# Designing an antibody Fv against YdaS

The target is YdaS, the antitoxin of the YdaST toxin-antitoxin system: MTLCDQLLKTADMFCAATGMSRARVSTIVLSGGLRIDHIEAGGDIRTKSFERAMQWFSDNWPDEASWPDGVARPAKALKLEAAE

The starting Fv, numbered sequentially along each chain: VH: QVQLVQSGAEVKKPGASVKVSCKASGYTSTNPEISWVRQAPGQGIEWMGWIFINTGITNYAQKVQGRVTMTTDRSTSTAYMDLRSLRSDDTAVYYCARLHTGDDGDEDNEEEKNVWGQGTTVTVSS VL: DVVMTQSPLSLPVTLGQPASISCRSSQSLADEFGITNLNWFQQRPGQSPRRLIYKISNRASGVPDRFSGSGSGTDFTLKISRVEAEDVGFYYCMQHLGEDFTFGGGTKVEIK

In silico complex, binder last:
Amino acid sequence: MTLCDQLLKTADMFCAATGMSRARVSTIVLSGGLRIDHIEAGGDIRTKSFERAMQWFSDNWPDEASWPDGVARPAKALKLEAAE
Amino acid sequence: QVQLVQSGAEVKKPGASVKVSCKASGYTSTNPEISWVRQAPGQGIEWMGWIFINTGITNYAQKVQGRVTMTTDRSTSTAYMDLRSLRSDDTAVYYCARLHTGDDGDEDNEEEKNVWGQGTTVTVSS
Amino acid sequence: DVVMTQSPLSLPVTLGQPASISCRSSQSLADEFGITNLNWFQQRPGQSPRRLIYKISNRASGVPDRFSGSGSGTDFTLKISRVEAEDVGFYYCMQHLGEDFTFGGGTKVEIK
């Protein structure tokens, strides 16, 4: 599975689980609402952009949803929690 | 018709906290995105963060990271903004709003994307 | 961090005359496909803001055609072809290139 295939599978499963649109997710993780569509159509992705996107998906993955099979999941980043 | 209705005005002392609510209704999106902004008297608009109501996924502006918590109640379609350790320069009108204007192919229509709450005045004084 | 700079800060205008407001960003707002999420908001006295323009030049629903937006890259302009009394208030540009939103400092339009 190519990096582009891994991104597409992960993004599609995320959108299905969260109800967020592909365009919105694309803007959040790739800084452009048409980036995921372009990658699906054969466009390229830089390795650092891929790593940043996959980190974001891992950090925000819904608890009730399974992570995509065959896609390596980055360990969740430590977040600074807001004080109670 | 899409509406964002906010809780009423608050007067607080420094060091206290405030929690502002924003009830969303009339939208067709399955997971609406709500932003919080504020406007100090005579000042411009400062974005504080956004939250997706049904998942609780958040992003906070760097300047308020650590003092703000945004939450939701999915059963009432209500977003909350909790600001702690209040200072006098937190005195402002706080708005919830639909700010994102993604591609025209998104599920939301233009009317859902041009909606602001009525504002909530928070006054922090000794 | 994207910085949005508006000018002028205050714009006294004569009724029926044109007005022009500038917004400049610290970096290009166009994505690699040329899409630019640059918005303009109007805030009338005592009211919540409302969106006037999205994606540089598209008028939001119900916005009169005397309002127009233009620009590219880092330089953007809101124009009012003939100022009416109801146009008094504050105007803000806003961008969302990534996950954050950034507003300009605002421009006060007032009748002189």

All structures and binding changes here are computed predictions, and none has been confirmed by measurement.

## CDR-H3 and its neighbouring loops

Say we engineer heavy F52L, heavy D106L and light G98E into the starting design, our first parent. Gain, loss, or no real change? A large predicted loss. In the parent, heavy Phe52 rests against target Met20 and Arg24, heavy Asp106 hydrogen-bonds to target Ser21, and light Gly98 grazes target Arg24, Thr27 and Ser31. The leucines remove a ring and a hydrogen-bond acceptor, while glutamate adds bulk and charge. The variant cannot be placed reliably, so the cause stays open.

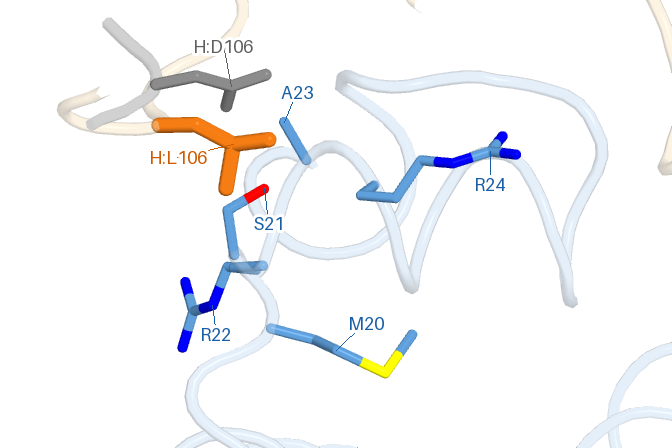
Heavy D106L is overlaid on the parent's pose near target Ser21 and Arg24, with the old side chain gray, the new one orange and target residues blue. Dashes in these pictures mark polar contacts in a single prediction; the discussion ignores those that don't recur across predictions.

Should heavy N31R, heavy D103E and light F33L together be considered a downgrade? Yes, a steep one in the prediction. The parent's heavy Asn31 hydrogen-bonds to the backbone of target Thr18, heavy Asp103 meets target Ala23, and light Phe33 lies against target Leu34, Arg35 and His38. No dependable pose emerges. Long, charged arginine may be unable to reproduce asparagine's short hydrogen bond, but this trial cannot separate the mutations.

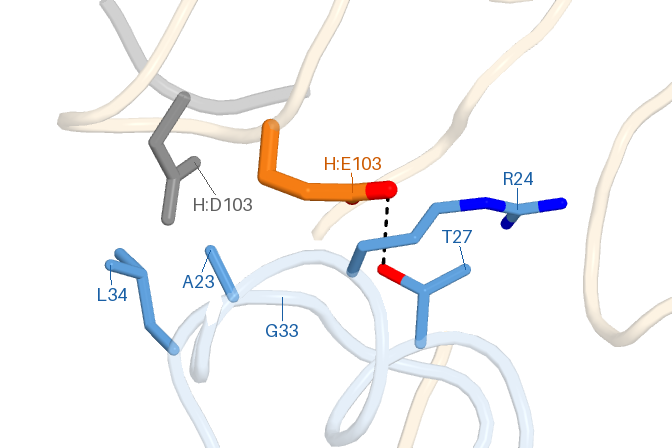
Heavy D103E is shown with target Ala23, Arg24 and Thr27.

Are heavy L99M, heavy N109Y and light E99A expected to enhance or reduce affinity? To enhance it, and this variant becomes the parent. Neither heavy position holds a steady target contact, before or after. Light Ala99 touches target Ile28 as glutamate did, perhaps more comfortably without a charge beside that hydrocarbon side chain. Elsewhere, heavy Ile57 now reaches target Trp56, and heavy Asp103 reaches target Arg24. The credit belongs to all three together.

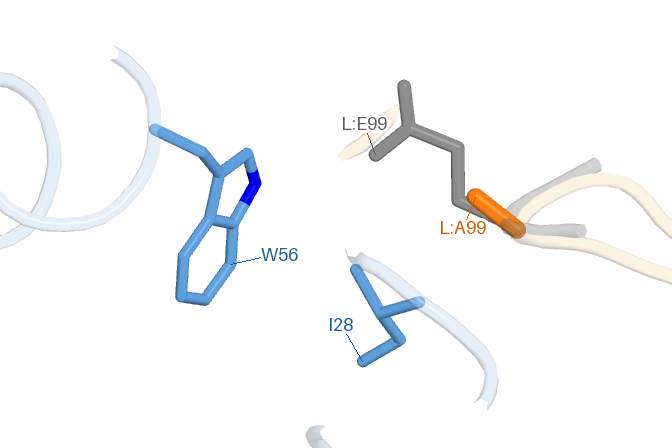
Light E99A is shown with target Ile28 and Trp56.

## The CDR-H2 patch and the light-chain rim

Does a variant with heavy I57Y, light I35W and light A99L lose or gain affinity? It is predicted to lose a great deal. The parent's heavy Ile57 nestles against target Phe14, Trp56 and Asn60, light Ile35 meets target Leu34, and light Ala99 meets target Ile28. Every replacement is larger, so crowding is plausible, though there is no trustworthy pose in which to check.

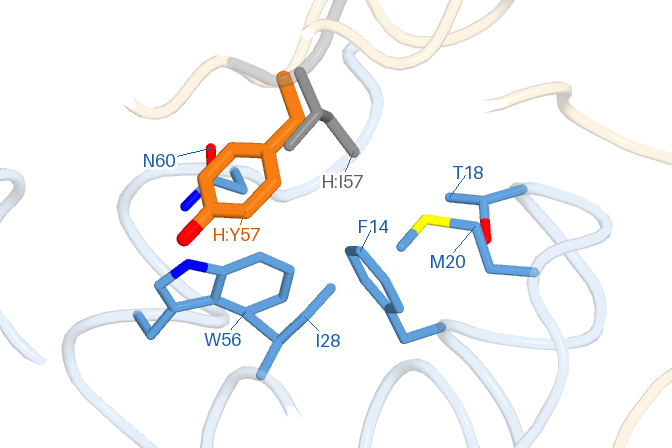
Heavy I57Y is overlaid on the parent's pose beside target Phe14, Trp56 and Asn60.

True or false: with heavy D103E, heavy D106S and light G98D, the Fv no longer binds as well as the parent. False; it is predicted to bind about as well, and the parent stays. Heavy Glu103 keeps aspartate's contacts with target Ala23, Arg24 and Thr27, including the Arg24 salt bridge, and adds a hydrogen bond to Thr27. Heavy Ser106 loses the bond to target Ser21. Light Asp98 only skims the target, as glycine did, and light Asp31 settles against target Gly32. Gains and losses may cancel, and D103E alone now seems unlikely to explain the second trial.

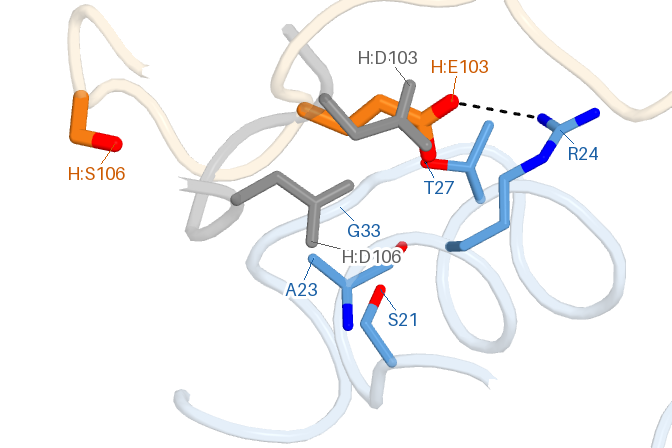
Heavy D103E and D106S are shown with target Ser21, Ala23, Arg24 and Thr27.

Any binding penalty from heavy N31Y, F52L and I57M? Yes, a severe predicted penalty. These mutations disturb the parent's hydrogen bond from heavy Asn31 to target Thr18, the heavy Phe52 ring against target Met20 and Ile28, and heavy Ile57 at the target's Phe14 and Trp56. The variant's placement is uncertain. Leucine and methionine are still hydrophobic, so if they are responsible, shape presumably matters too.

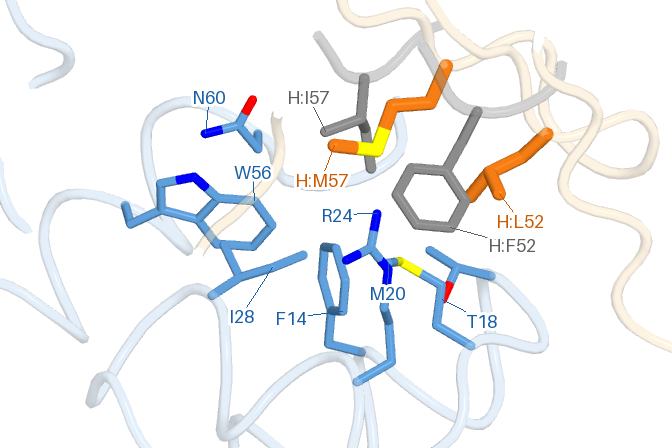
Heavy I57M and F52L are shown with target Phe14, Met20, Ile28 and Trp56.

Suppose we introduce light L29I, D31E and L97R. Gain, loss, or no real change? No real change is predicted, so we keep the parent. Light position 29 has no steady target contact either way. Light Asp31 only brushes the target loop from Ser31 to Gly33, whereas the longer glutamate leans on Gly32 and hydrogen-bonds to the Gly33 backbone. Light Arg97 retains just the faint touch on target Ser31, dropping leucine's on Thr27 and Gly32, and heavy Asp103 loses its packing against target Arg24. An extra hydrogen bond need not improve the whole interface.

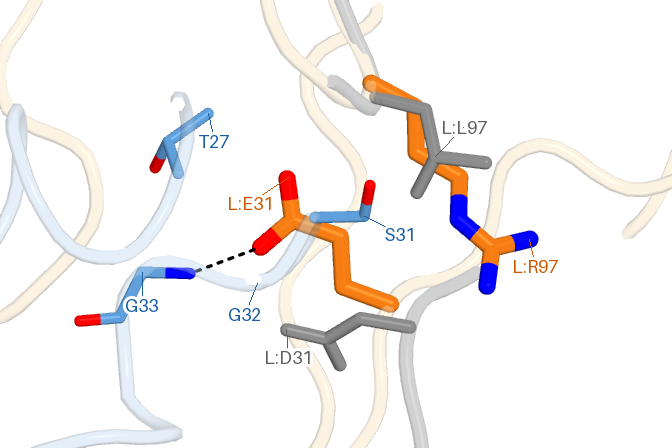
Light D31E and L97R are shown with target Thr27, Ser31, Gly32 and Gly33.

## Around target Arg24, Thr27 and Ile28

Would heavy N31Q, E33W and W50D count as a downgrade? Yes, the prediction is far worse. In the parent, heavy Glu33 forms a salt bridge with target Arg24, heavy Trp50 covers target Ile28, and heavy Asn31 bonds to the target's Thr18 backbone. The mutations put a ring where a charge was paired, put a charge against a hydrophobic surface, and lengthen the amide. Any of these could explain why no convincing complex appears.

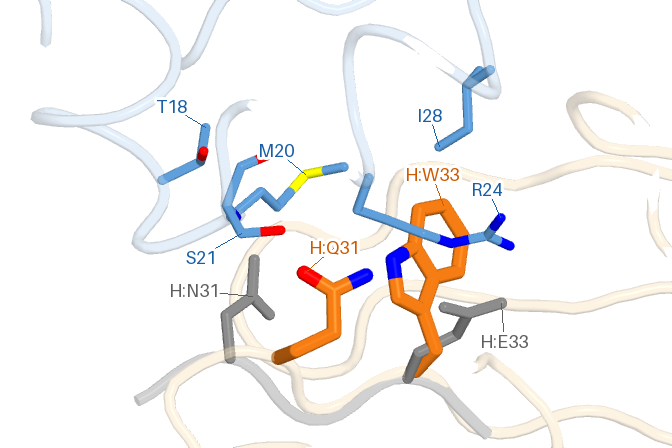
Heavy E33W and N31Q are overlaid on the parent's pose near target Thr18 and Arg24.

Should we expect heavy I57T with light L97E to enhance or reduce affinity? Expect a sharp reduction, with no reliable pose. Threonine keeps isoleucine's branching but offers target Phe14 and Trp56 a smaller, more polar surface. Light Leu97 makes only glancing contact with target Thr27, Ser31 and Gly32, which makes the heavy mutation the likelier cause, though the new charge could also contribute.

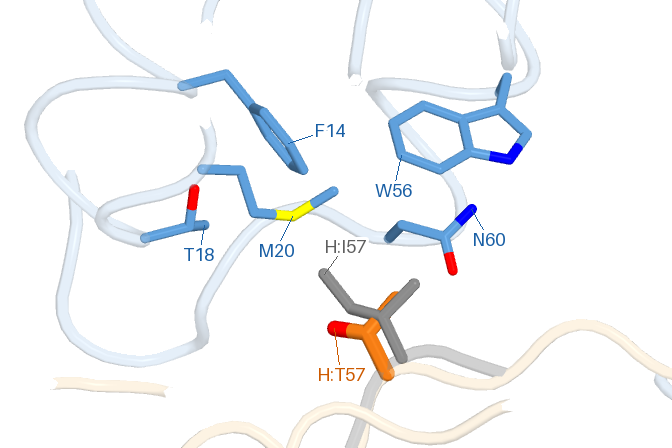
Heavy I57T is overlaid on the parent's pose beside target Phe14, Trp56 and Asn60.

Is affinity lost or gained with heavy E33W and D104L? Much is lost, according to the prediction. Tryptophan again removes heavy Glu33's salt bridge to target Arg24, while leucine replaces heavy Asp104, which sits against target Gly33 and Leu34. The new contacts cannot be read with confidence. Both E33W variants fare badly, suggesting that the charge pair matters, although neither tests it alone.

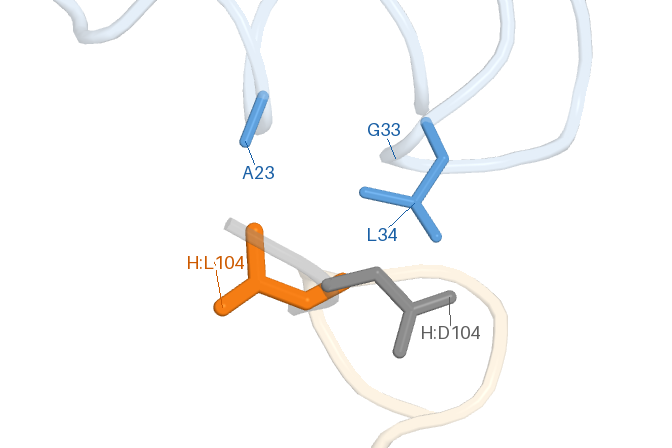
Heavy D104L is shown with target Ala23, Gly33 and Leu34.

True or false: light D31T, L97A and G98H leave the Fv binding less well. True, it is predicted to bind far less well. All three parent residues only skim the target. Now light Thr31 touches and hydrogen-bonds to target Ser31, the light Ala97 backbone bonds to target Thr27 and the Gly33 backbone, and light His98 grazes target Thr27, Gly33 and Leu34. But the Fv sits in a different pose, so these bonds are not simply additions to the parent's interface, and they do not explain the loss.

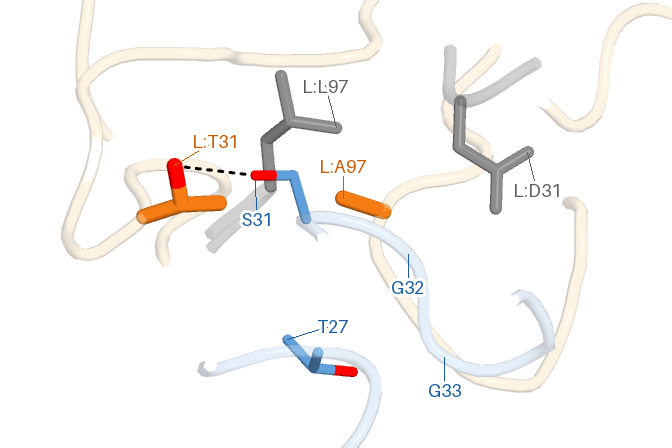
Light L97A and D31T are shown with target Thr27, Ser31, Gly32 and Gly33.

Is there a binding penalty for heavy F52I with light G98Q? Yes, a large one is predicted, and the pose is unresolved. Isoleucine may not cover target Met20 and Ile28 as the flat ring of heavy Phe52 does. Glutamine adds bulk where light Gly98 brushes target Arg24, Thr27 and Ser31. Since aspartate was tolerated there and every Phe52 replacement has accompanied a large loss, the missing ring is the stronger suspect.

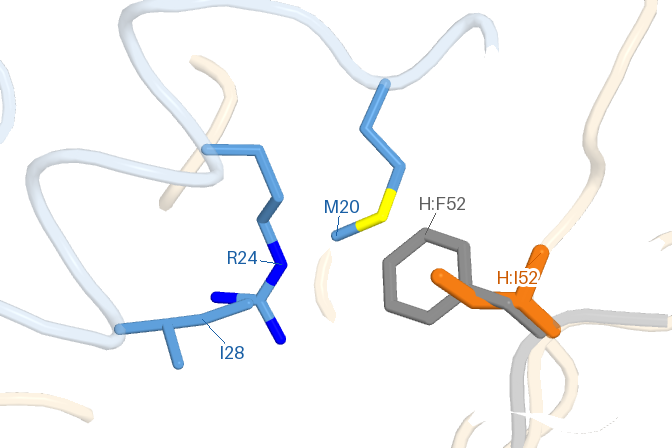
Heavy F52I is overlaid on the parent's pose beside target Met20, Arg24 and Ile28.

## CDR-L1, CDR-L3 and the heavy loops

Say we make heavy G102D, heavy N114D and light F33L. Gain, loss, or no real change? A predicted gain, giving us a new parent. Light Leu33 keeps phenylalanine's contacts with target Leu34 and His38 but drops Arg35, while light Asp31 moves against target Gly32. Heavy His100 leaves target Arg24, and heavy Asp106 loses its bond to target Ser21. Neither mutated heavy position touches the target steadily, before or after, so the contacts do not explain the gain. Added negative charge might suit this arginine-bearing surface. F33L also appeared in the second trial, where suspicion now falls mainly on heavy N31R.

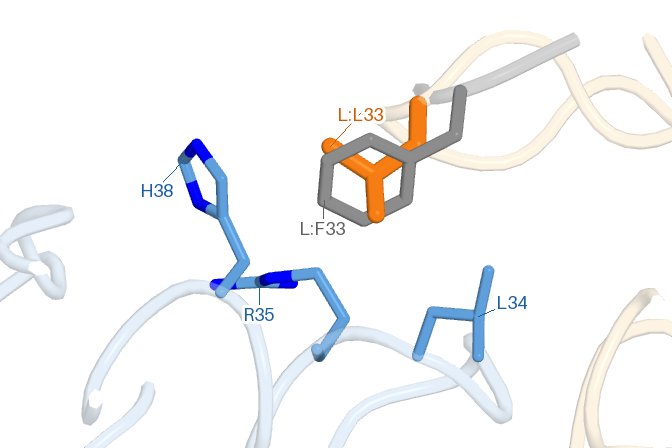
Light F33L is shown with target Leu34, Arg35 and His38.

Is the variant with light H96L and A99P a downgrade from this parent? No, a predicted upgrade, and both mutations carry forward. Light Leu96 just grazes target Thr27, as histidine did, and light Pro99 stays against target Ile28. Light Leu33 regains contact with target Arg35. Proline may steady CDR-L3 while presenting a compact nonpolar ring, but its effect cannot be separated from leucine's.

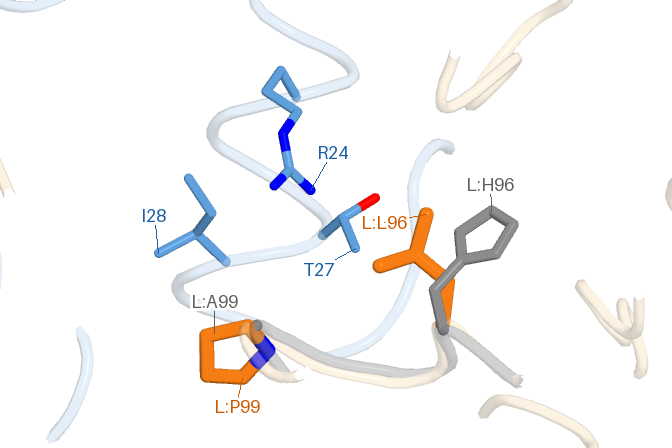
Light A99P and H96L are shown with target Arg24, Thr27 and Ile28.

Are heavy I57R, light I35K and light G98S expected to enhance or reduce affinity? To reduce it greatly, so the parent stands. Positive charges replace heavy Ile57, against target Phe14, Trp56 and Asn60, and light Ile35, against target Leu34. Serine replaces a glycine that barely reaches target Thr27 and Ser31. No credible pose results, but charges would plausibly fit these largely hydrophobic spots poorly.

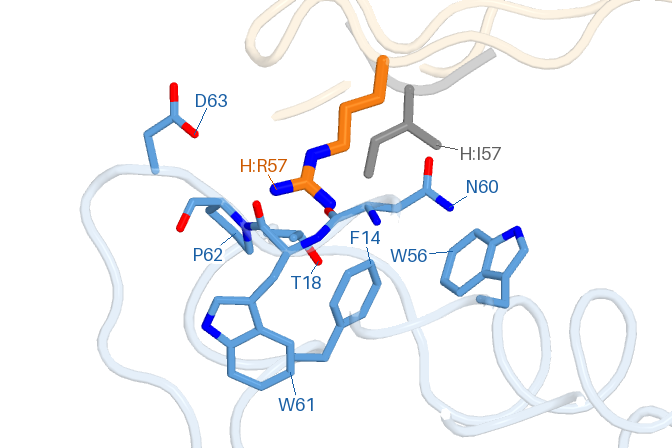
Heavy I57R is overlaid on the parent's pose near target Phe14, Trp56 and Asn60.

## What YdaS asks of a binder

The best design carries heavy L99M, G102D, N109Y and N114D with light F33L, H96L and E99P. It is predicted to bind far better than the start, with a confidently modelled interface.

Its sequence is: VH: QVQLVQSGAEVKKPGASVKVSCKASGYTSTNPEISWVRQAPGQGIEWMGWIFINTGITNYAQKVQGRVTMTTDRSTSTAYMDLRSLRSDDTAVYYCARMHTDDDGDEDYEEEKDVWGQGTTVTVSS VL: DVVMTQSPLSLPVTLGQPASISCRSSQSLADELGITNLNWFQQRPGQSPRRLIYKISNRASGVPDRFSGSGSGTDFTLKISRVEAEDVGFYYCMQLLGPDFTFGGGTKVEIK

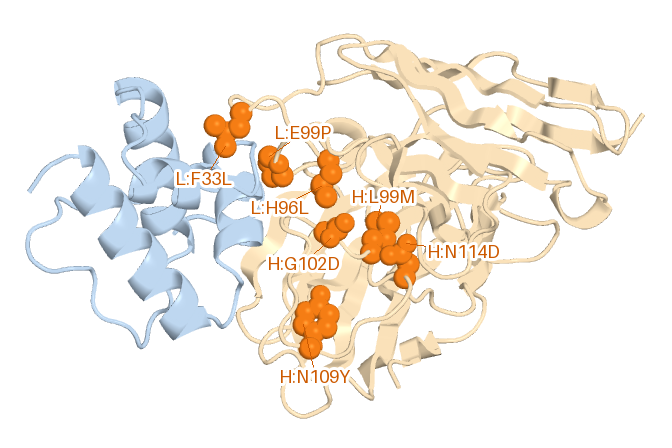
The final complex shows the target in pale blue and the Fv in pale orange, with side chains that differ from the start as orange spheres.

Because the mutations came in groups, each positional lesson is an inference. The predictions favor keeping the heavy chain's hydrophobic core: Ile57 against target Phe14, Trp56 and Asn60, and the aromatic Phe52 and Trp50 against target Met20 and Ile28. Beside it, they favor heavy Asn31's short amide for the target's Thr18 backbone.

They favor acids at the target's arginines: heavy Glu33 and an aspartate or glutamate at heavy 103 for Arg24, and light Glu32 for Arg35. In the light chain, modest nonpolar side chains suit the target: Leu33 and Ile35 at target Leu34, and alanine or proline at position 99 against target Ile28. Heavy Asp106's hydrogen bond appears dispensable.

The predictions argue against resizing or charging heavy Ile57 or light Ile35, removing the heavy Phe52 ring, lengthening heavy Asn31, or giving up heavy Glu33's charge. They favor refining peripheral loop positions while leaving those anchors intact.